# Side-chain swaps in a minibinder against a plant GDSL esterase/lipase

Target, a GDSL esterase/lipase from Mesangiospermae: MQGLLKRGAKYVVVQGMPLTGCLPLAMTLSQPWDRDNLSCVASINQQNLDHNHHLQAGLHRLRRSHPDAIIAYTDYHAAHLAVVRSPTRYGFAEPFKACCGTGGGTYNFEIISTCGSPEVATACAQPARYVNWDGVHMTEAMYKVVAGMFFHDATGAYCRPTFGSLLAARKKGHTK

Starting minibinder, 63 residues: MRKLPFDEVDENGIRGTLYEEGDNVYLVVTDKNGELFSVIVFPKEFALPPKSLFEHFAEEINK

A model of the two together, with the target as the first chain:
Amino acid sequence: MQGLLKRGAKYVVVQGMPLTGCLPLAMTLSQPWDRDNLSCVASINQQNLDHNHHLQAGLHRLRRSHPDAIIAYTDYHAAHLAVVRSPTRYGFAEPFKACCGTGGGTYNFEIISTCGSPEVATACAQPARYVNWDGVHMTEAMYKVVAGMFFHDATGAYCRPTFGSLLAARKKGHTK
Amino acid sequence: MRKLPFDEVDENGIRGTLYEEGDNVYLVVTDKNGELFSVIVFPKEFALPPKSLFEHFAEEINK
Repeated sequence: MQGLLKRGAKYVVVQGMPLTGCLPLAMTLSQPWDRDNLSCVASINQQNLDHNHHLQAGLHRLRRSHPDAIIAYTDYHAAHLAVVRSPTRYGFAEPFKACCGTGGGTYNFEIISTCGSPEVATACAQPARYVNWDGVHMTEAMYKVVAGMFFHDATGAYCRPTFGSLLAARKKGHTK
Repeated sequence: MRKLPFDEVDENGIRGTLYEEGDNVYLVVTDKNGELFSVIVFPKEFALPPKSLFEHFAEEINK
């Protein structure tokens, strides 16, 4: 990233980690004592949070050393959390189950027979109602929701500084 | 950096190219004049699909 800023990148968007402890892979393989109040894997989500804190500290340092650049942080952790707390608000019926799986288990995920294996012949009937496609990938519907939260939200909850402020700054530079 | 097999240009000349270095993926966006507009950096294992991300990003640029 620093190399891109040295090459003259003035508008940088950096994405954090999502709640990987809320993915079907993590929830299927974890122990009951390692669960939060959403039944996500607490230790894994803490690792994601620690990563995101170190990343943001690094971005703060880069902003100081590159004052002519705008470095925005897209808060995937906050976006993912908002969706799984209120899934119907975002059009989802299934915030934790995989759409593509064998049909077994709480999260429709098995490490041995994953999506794409011969025994996994069909996906769920309504993929647009699912957050998760398989054990580790999200659905196209979820990716569209998250991108909207990153690029259209004006509150700063999901992109800081807001993407609109980044675009406004670039347009001002072009009117000179 | 290692260039990945993603290289898209929209109808207005906004171009997105994808690169990998370490645990990160870089979506490099250039304007119609070939000047660097923006870079989107995301973790390799949990990146948004680059085509959908580029299309969404380009849509906002063209407004």

The binder's fourth strand pairs with a target strand, with backbone hydrogen bonds joining binder Val39 and Val41 to target Tyr11, Val13 and Gln15. The following binder loop lays Phe46 against target Met17, Pro18, Thr20 and Leu23. The binder's helix covers a helical target surface that includes Phe151, His152 and Phe163, and binder Asp31 forms a salt bridge with target Arg170.

All structures here are modeled, and every effect on binding is a prediction rather than a measurement. Each candidate carries one swap in the binder and is compared with the current lead, which is initially the starting design.

## The pairing strand and its surroundings

The swap p.Met1Glu is predicted to leave binding about the same. Binder Met1 touches target Leu4, whereas glutamate forms a salt bridge with target Arg7. A charge pair at a chain end is probably well solvated and may be worth no more than the nonpolar contact it replaces.

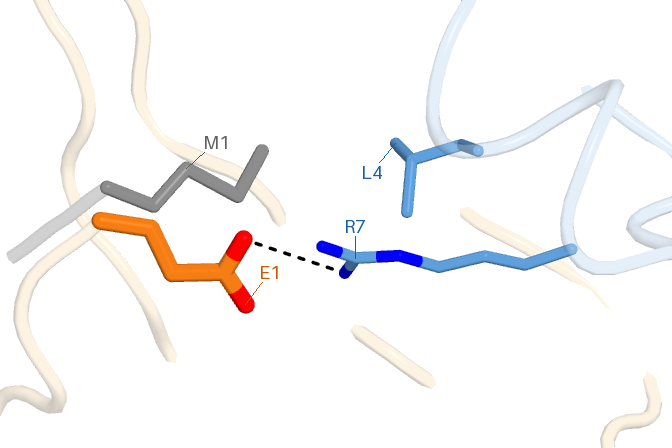
The p.Met1Glu swap, with the old side chain in gray, the new one in orange, and target Leu4 and Arg7 in blue. Each close-up shows one of several predicted models, with close polar atoms joined by dashes; the description keeps to bonds found in a majority of the models.

The calculation neither favors nor disfavors p.Phe37Met. The phenylalanine lies against target Leu167 and Arg170, and methionine keeps only Arg170. Binder Glu60 picks up target Leu167, which may compensate, while binder Phe57 loses target Phe151.

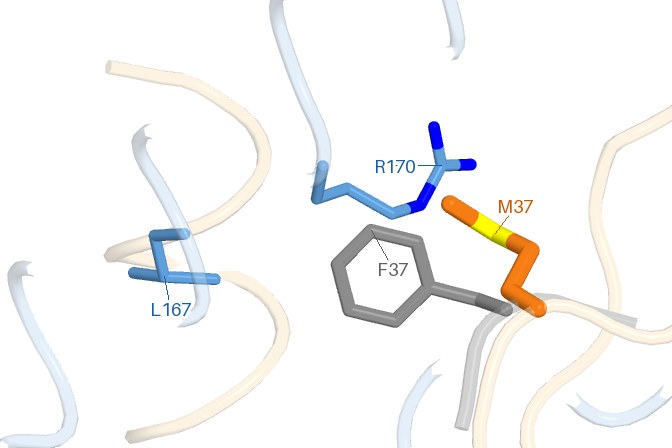
The p.Phe37Met swap beside target Leu167 and Arg170.

With p.Pro43Ser, predicted binding is essentially unchanged. Proline ends the strand against target Gln15 and Met17, while serine finds no lasting partner. Binder Phe46 also loses target Leu23, and binder Glu60 gains target Phe151. The proline's contacts appear dispensable in this setting.

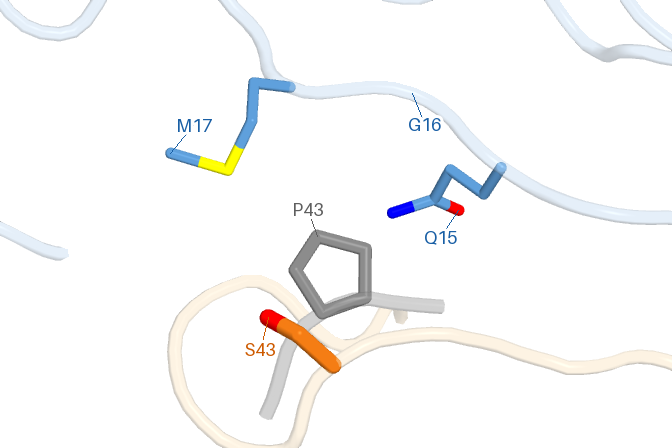
The p.Pro43Ser swap with target Gln15, Gly16 and Met17.

The p.Phe37Gly candidate is expected to bind about as well as the current lead. Removing the ring gives up target Leu167 and Arg170, but glycine forms a backbone hydrogen bond with target Tyr11. Binder Ser38 loses its own bond to that residue, and binder Phe57 loses target Phe151. Tolerance of both methionine and glycine suggests that the ring adds little on balance.

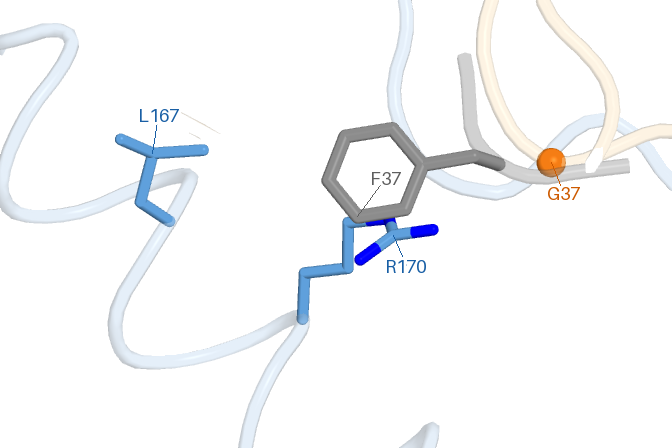
The p.Phe37Gly swap next to target Leu167 and Arg170.

Enlarging a ring on the third strand, p.Tyr26Trp, has no clear effect on predicted binding. Tryptophan keeps the tyrosine's contact with target Leu4 and also reaches target Met1. The binder's own Met1 loses target Leu4, so the larger ring may simply redistribute contact at this edge.

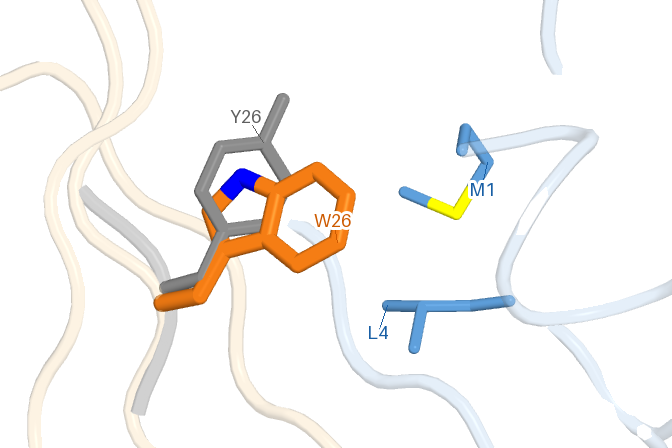
The p.Tyr26Trp swap with target Met1 and Leu4.

The swap p.Ser38Glu is about neutral in the calculation. Glutamate still rests against target Tyr11 but lacks the serine's hydrogen bond to its backbone. Binder Ile40 loses target Val13, and the backbone of binder Phe46 loses its bond to target Gln15. The contacts do not explain why these losses carry no evident cost.

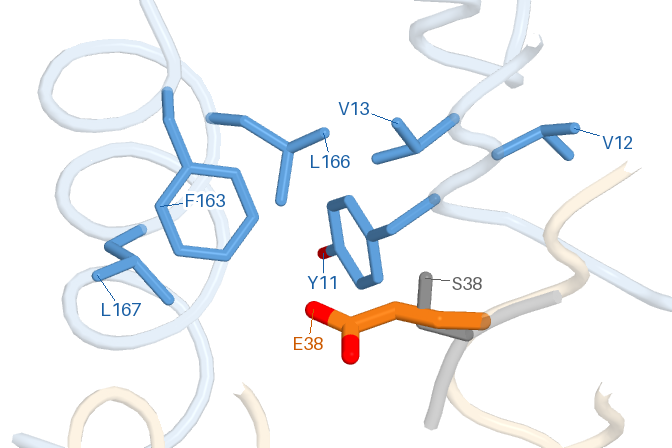
The p.Ser38Glu swap among target Tyr11, Val12, Val13, Phe163, Leu166 and Leu167.

## The binder's C-terminal end

In the helix, p.Glu60His is predicted neither to strengthen nor to weaken binding. Glutamate hydrogen-bonds to target His152 and touches target Phe163. Histidine keeps Phe163 and trades His152 for target Leu167, while binder Phe57 loses target Phe151. The new nonpolar contact may roughly offset these losses.

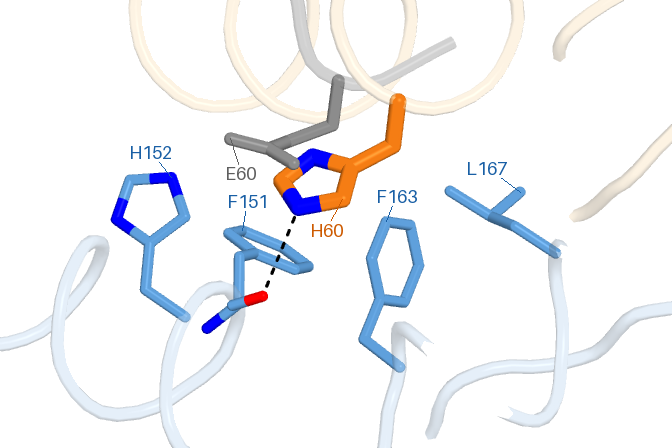
The p.Glu60His swap with target Phe151, His152, Phe163 and Leu167.

At the last residue, p.Lys63Arg makes little difference to computed binding. The lysine's backbone hydrogen-bonds to target Lys171, whereas arginine only grazes target His152. A bond at a potentially mobile terminus may contribute little. The starting design remains the current lead.

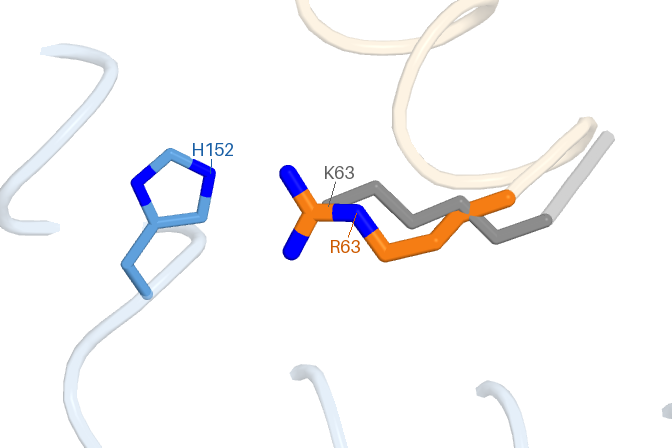
The p.Lys63Arg swap near target His152.

## The strand beside target Tyr11

The swap p.Ser38Val is predicted to strengthen binding greatly, and this candidate becomes the current lead. Valine stays against target Tyr11 and gives up the serine's hydrogen bond to the target backbone, so the contacts alone do not account for the gain. Valine is β-branched and suits a strand, and it plausibly fits the largely hydrophobic surroundings better than either serine or glutamate.

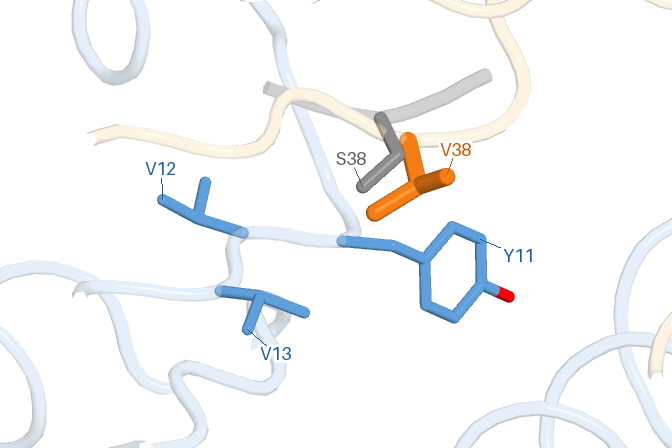
The p.Ser38Val swap alongside target Tyr11, Val12 and Val13.

## The helix and the loop leading into it

Added to Val38, p.Ser52Ile is predicted to boost binding and is carried forward. Serine at this helix position has no stable contact with the target, while isoleucine reaches target Tyr143 and Lys144. It probably covers part of the aromatic ring and the lysine's hydrocarbon stem, which appears to outweigh a lost contact between binder Val41 and target Met1.

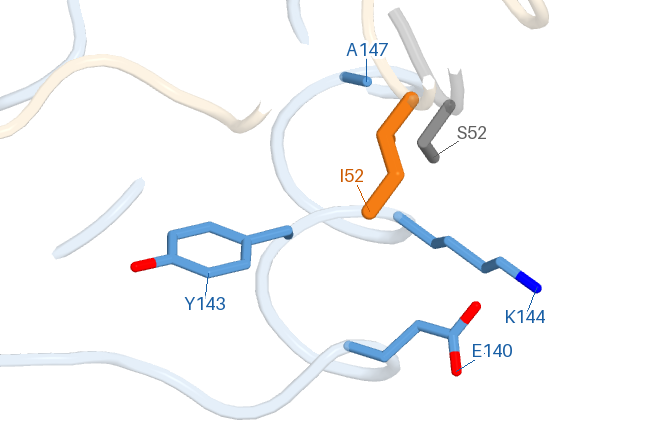
The p.Ser52Ile swap facing target Glu140, Tyr143, Lys144 and Ala147.

The p.Phe46Met candidate is expected to bind much like the current lead, which keeps its phenylalanine. Both side chains touch target Met17, Pro18, Thr20 and Leu23, suggesting that a flexible nonpolar chain can stand in for the ring. A bond from the methionine's backbone to target Gln15 and a contact between binder Glu59 and target His152 bring no clear advantage.

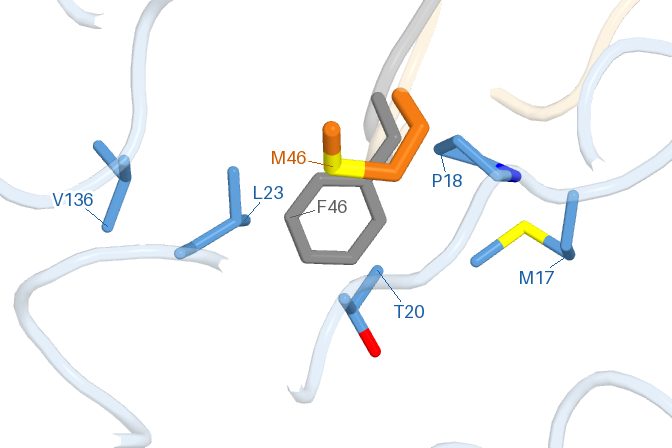
The p.Phe46Met swap with target Met17, Pro18, Thr20, Leu23 and Val136.

With p.Phe57Ala, the design is expected to be a much stronger binder, and it takes over as the current lead. Alanine still touches target Phe151 and Phe163, as the ring does. Elsewhere, binder Val38 gains target Phe163, binder His56 gains target Phe151, and the backbone of binder Leu36 bonds to target Arg170. A likely reading is that the ring crowds an already aromatic surface, and that a helix-friendly methyl group lets both helix and strand settle closer.

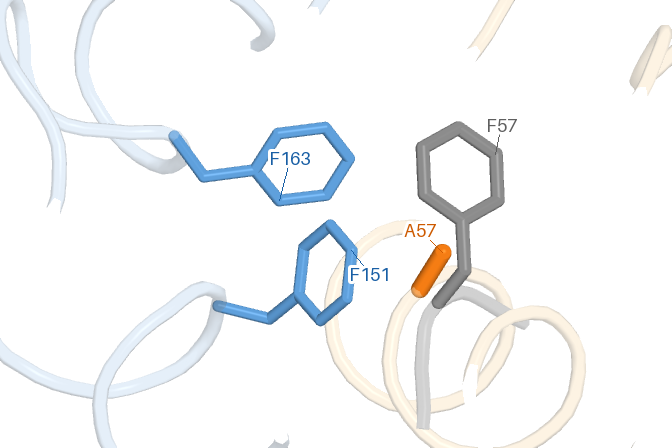
The p.Phe57Ala swap opposite target Phe151 and Phe163.

## The edges of the interface

On the current lead, now carrying Val38, Ile52 and Ala57, p.Met1Gln leaves predicted binding level. Methionine and glutamine both merely brush target Arg7. The backbone hydrogen bond to target Gln15 passes from binder Phe46 to Leu48, while binder Ile40 and Pro43 lose target Val13 and Gln15, respectively. As with glutamate, the identity of the first residue seems to matter little.

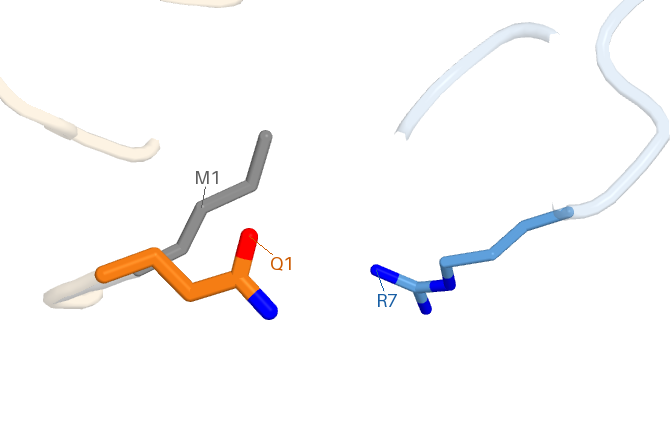
The p.Met1Gln swap near target Arg7.

No appreciable change in binding is predicted for p.Phe37Leu. Leucine retains target Arg170 but not Leu167, and the salt bridge between binder Asp31 and target Arg170 disappears. The result agrees with the other swaps at this position and hints that the salt bridge is not essential.

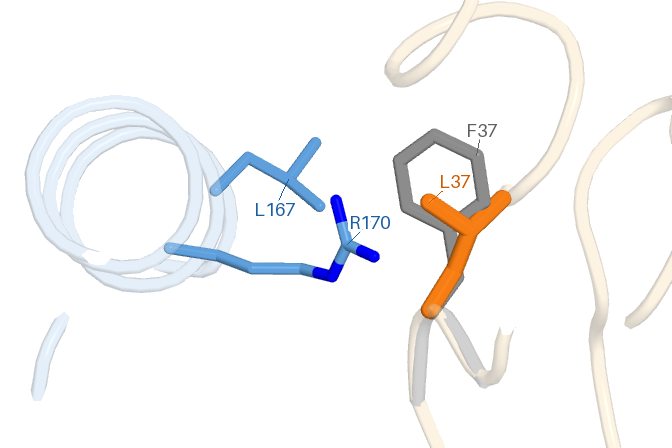
The p.Phe37Leu swap with target Leu167 and Arg170.

The calculation is largely indifferent to p.His56Tyr. Tyrosine keeps the histidine's contacts with target Lys144, Ala147, Phe151 and His152 and extends to Gly148. Losses elsewhere may cancel the added coverage, as binder Glu35, Glu59 and Ile61 part from target His174, His152 and Phe163, respectively.

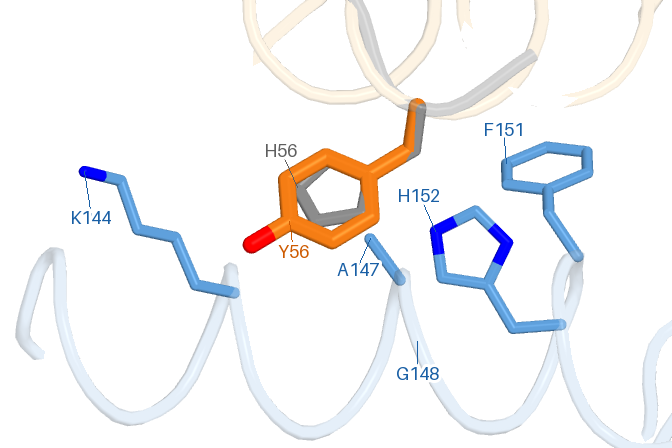
The p.His56Tyr swap over target Lys144, Ala147, Gly148, Phe151 and His152.

In the loop before the pairing strand, p.Glu35Gln is predicted to keep binding roughly where it is. Glutamate hydrogen-bonds to target His174, whereas glutamine only skims that residue and target Arg170. Binder Ile61 also loses target Phe163. Competition from water may limit the value of this peripheral bond.

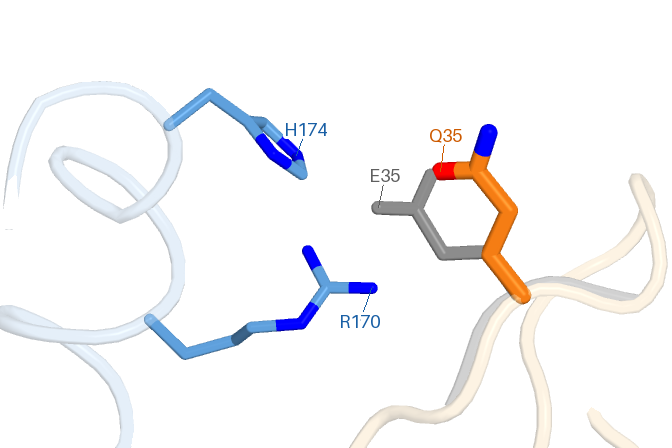
The p.Glu35Gln swap beside target Arg170 and His174.

Reversing the charge with p.Glu35Arg gives a candidate on a par with the current lead in predicted binding. Arginine forfeits the hydrogen bond and makes only glancing contact with target Arg170 and His174. Binder Phe37 gains target Lys171, binder Val38 gains target Leu166, and binder Ile61 exchanges target Phe163 for a backbone bond to Lys171. Position 35 thus shows no clear charge preference.

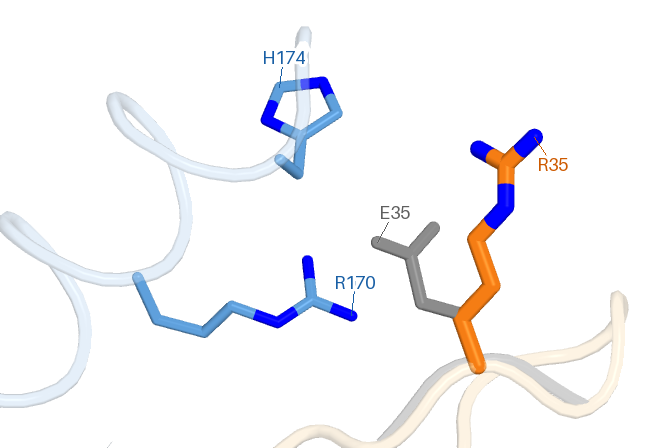
The p.Glu35Arg swap with target Arg170 and His174.

The helix swap p.Glu59Asn is predicted neither to boost nor to diminish binding. Glutamate leans on target His152, which the shorter asparagine scarcely reaches, and binder Ile61 loses target Phe163. Neither contact appears decisive.

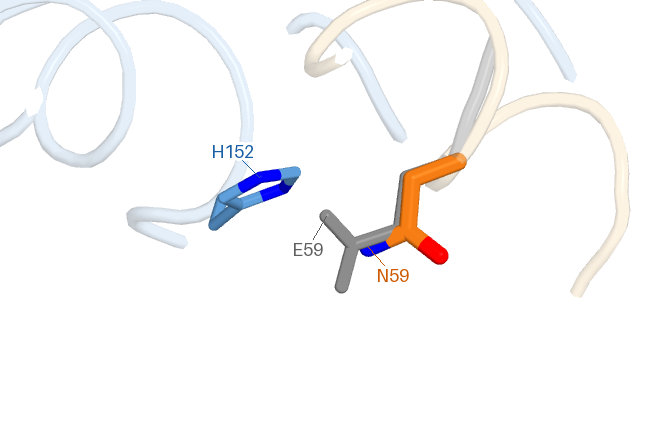
The p.Glu59Asn swap next to target His152.

## The strand beside target Val14

For p.Val41Met, expected binding is about the same, and the current lead is retained. Methionine exchanges the valine's contact with target Val14 for one with target Met1. The backbone hydrogen bonds to target Val13 and Gln15 persist, which may be why the swap is tolerated.

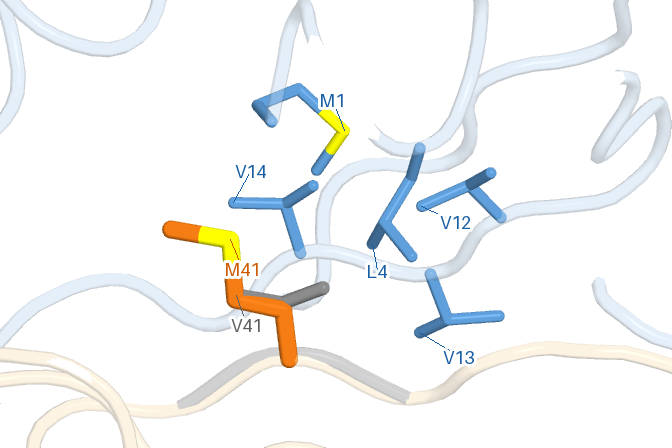
The p.Val41Met swap with target Met1, Leu4, Val12, Val13 and Val14.

## The interface as a whole

The best design overall combines p.Ser38Val, p.Ser52Ile and p.Phe57Ala and is expected to be a far stronger binder than the starting design. Its interface is modeled with confidence.

Final sequence: MRKLPFDEVDENGIRGTLYEEGDNVYLVVTDKNGELFVVIVFPKEFALPPKILFEHAAEEINK

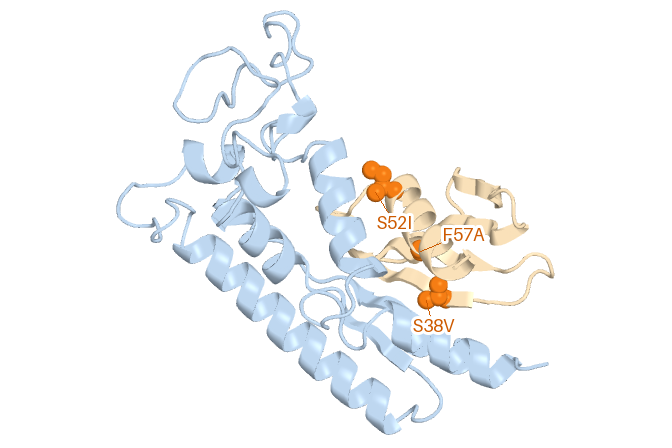
The final complex, with the target in pale blue, the binder in pale orange, and the side chains that differ from the start as orange spheres.

The predictions favor a binder that pairs a strand with target Tyr11 to Gln15 and fits nonpolar side chains closely against the neighboring helices. Binder Val39 and Val41 supply the backbone pairing. Binder Phe46, for which methionine serves about equally, covers the target surface around Met17, and binder Leu48 nestles among target Tyr76, Tyr143, Val146, Ala147 and Phe150. Positions 39 and 48 are not varied, so their importance is inferred from contacts alone.

The clearest preferences lie at binder positions 38, 52 and 57. The calculation favors a compact, β-branched hydrophobic residue at 38, where valine meets target Tyr11, Val12 and Phe163. At 52 it favors a nonpolar side chain such as isoleucine that reaches target Tyr143 and Lys144, and at 57 a small one, alanine, against target Phe151 and Phe163.

The predictions argue against polar serine or glutamate at 38, a short polar residue at 52 and a bulky ring at 57. The swaps tried at binder positions 1, 26, 35, 37, 41, 43, 46, 56, 59, 60 and 63 are tolerated without benefit, even when they add a salt bridge or a larger ring. What this target appears to reward is nonpolar side chains sized to the space available along the strand and helix.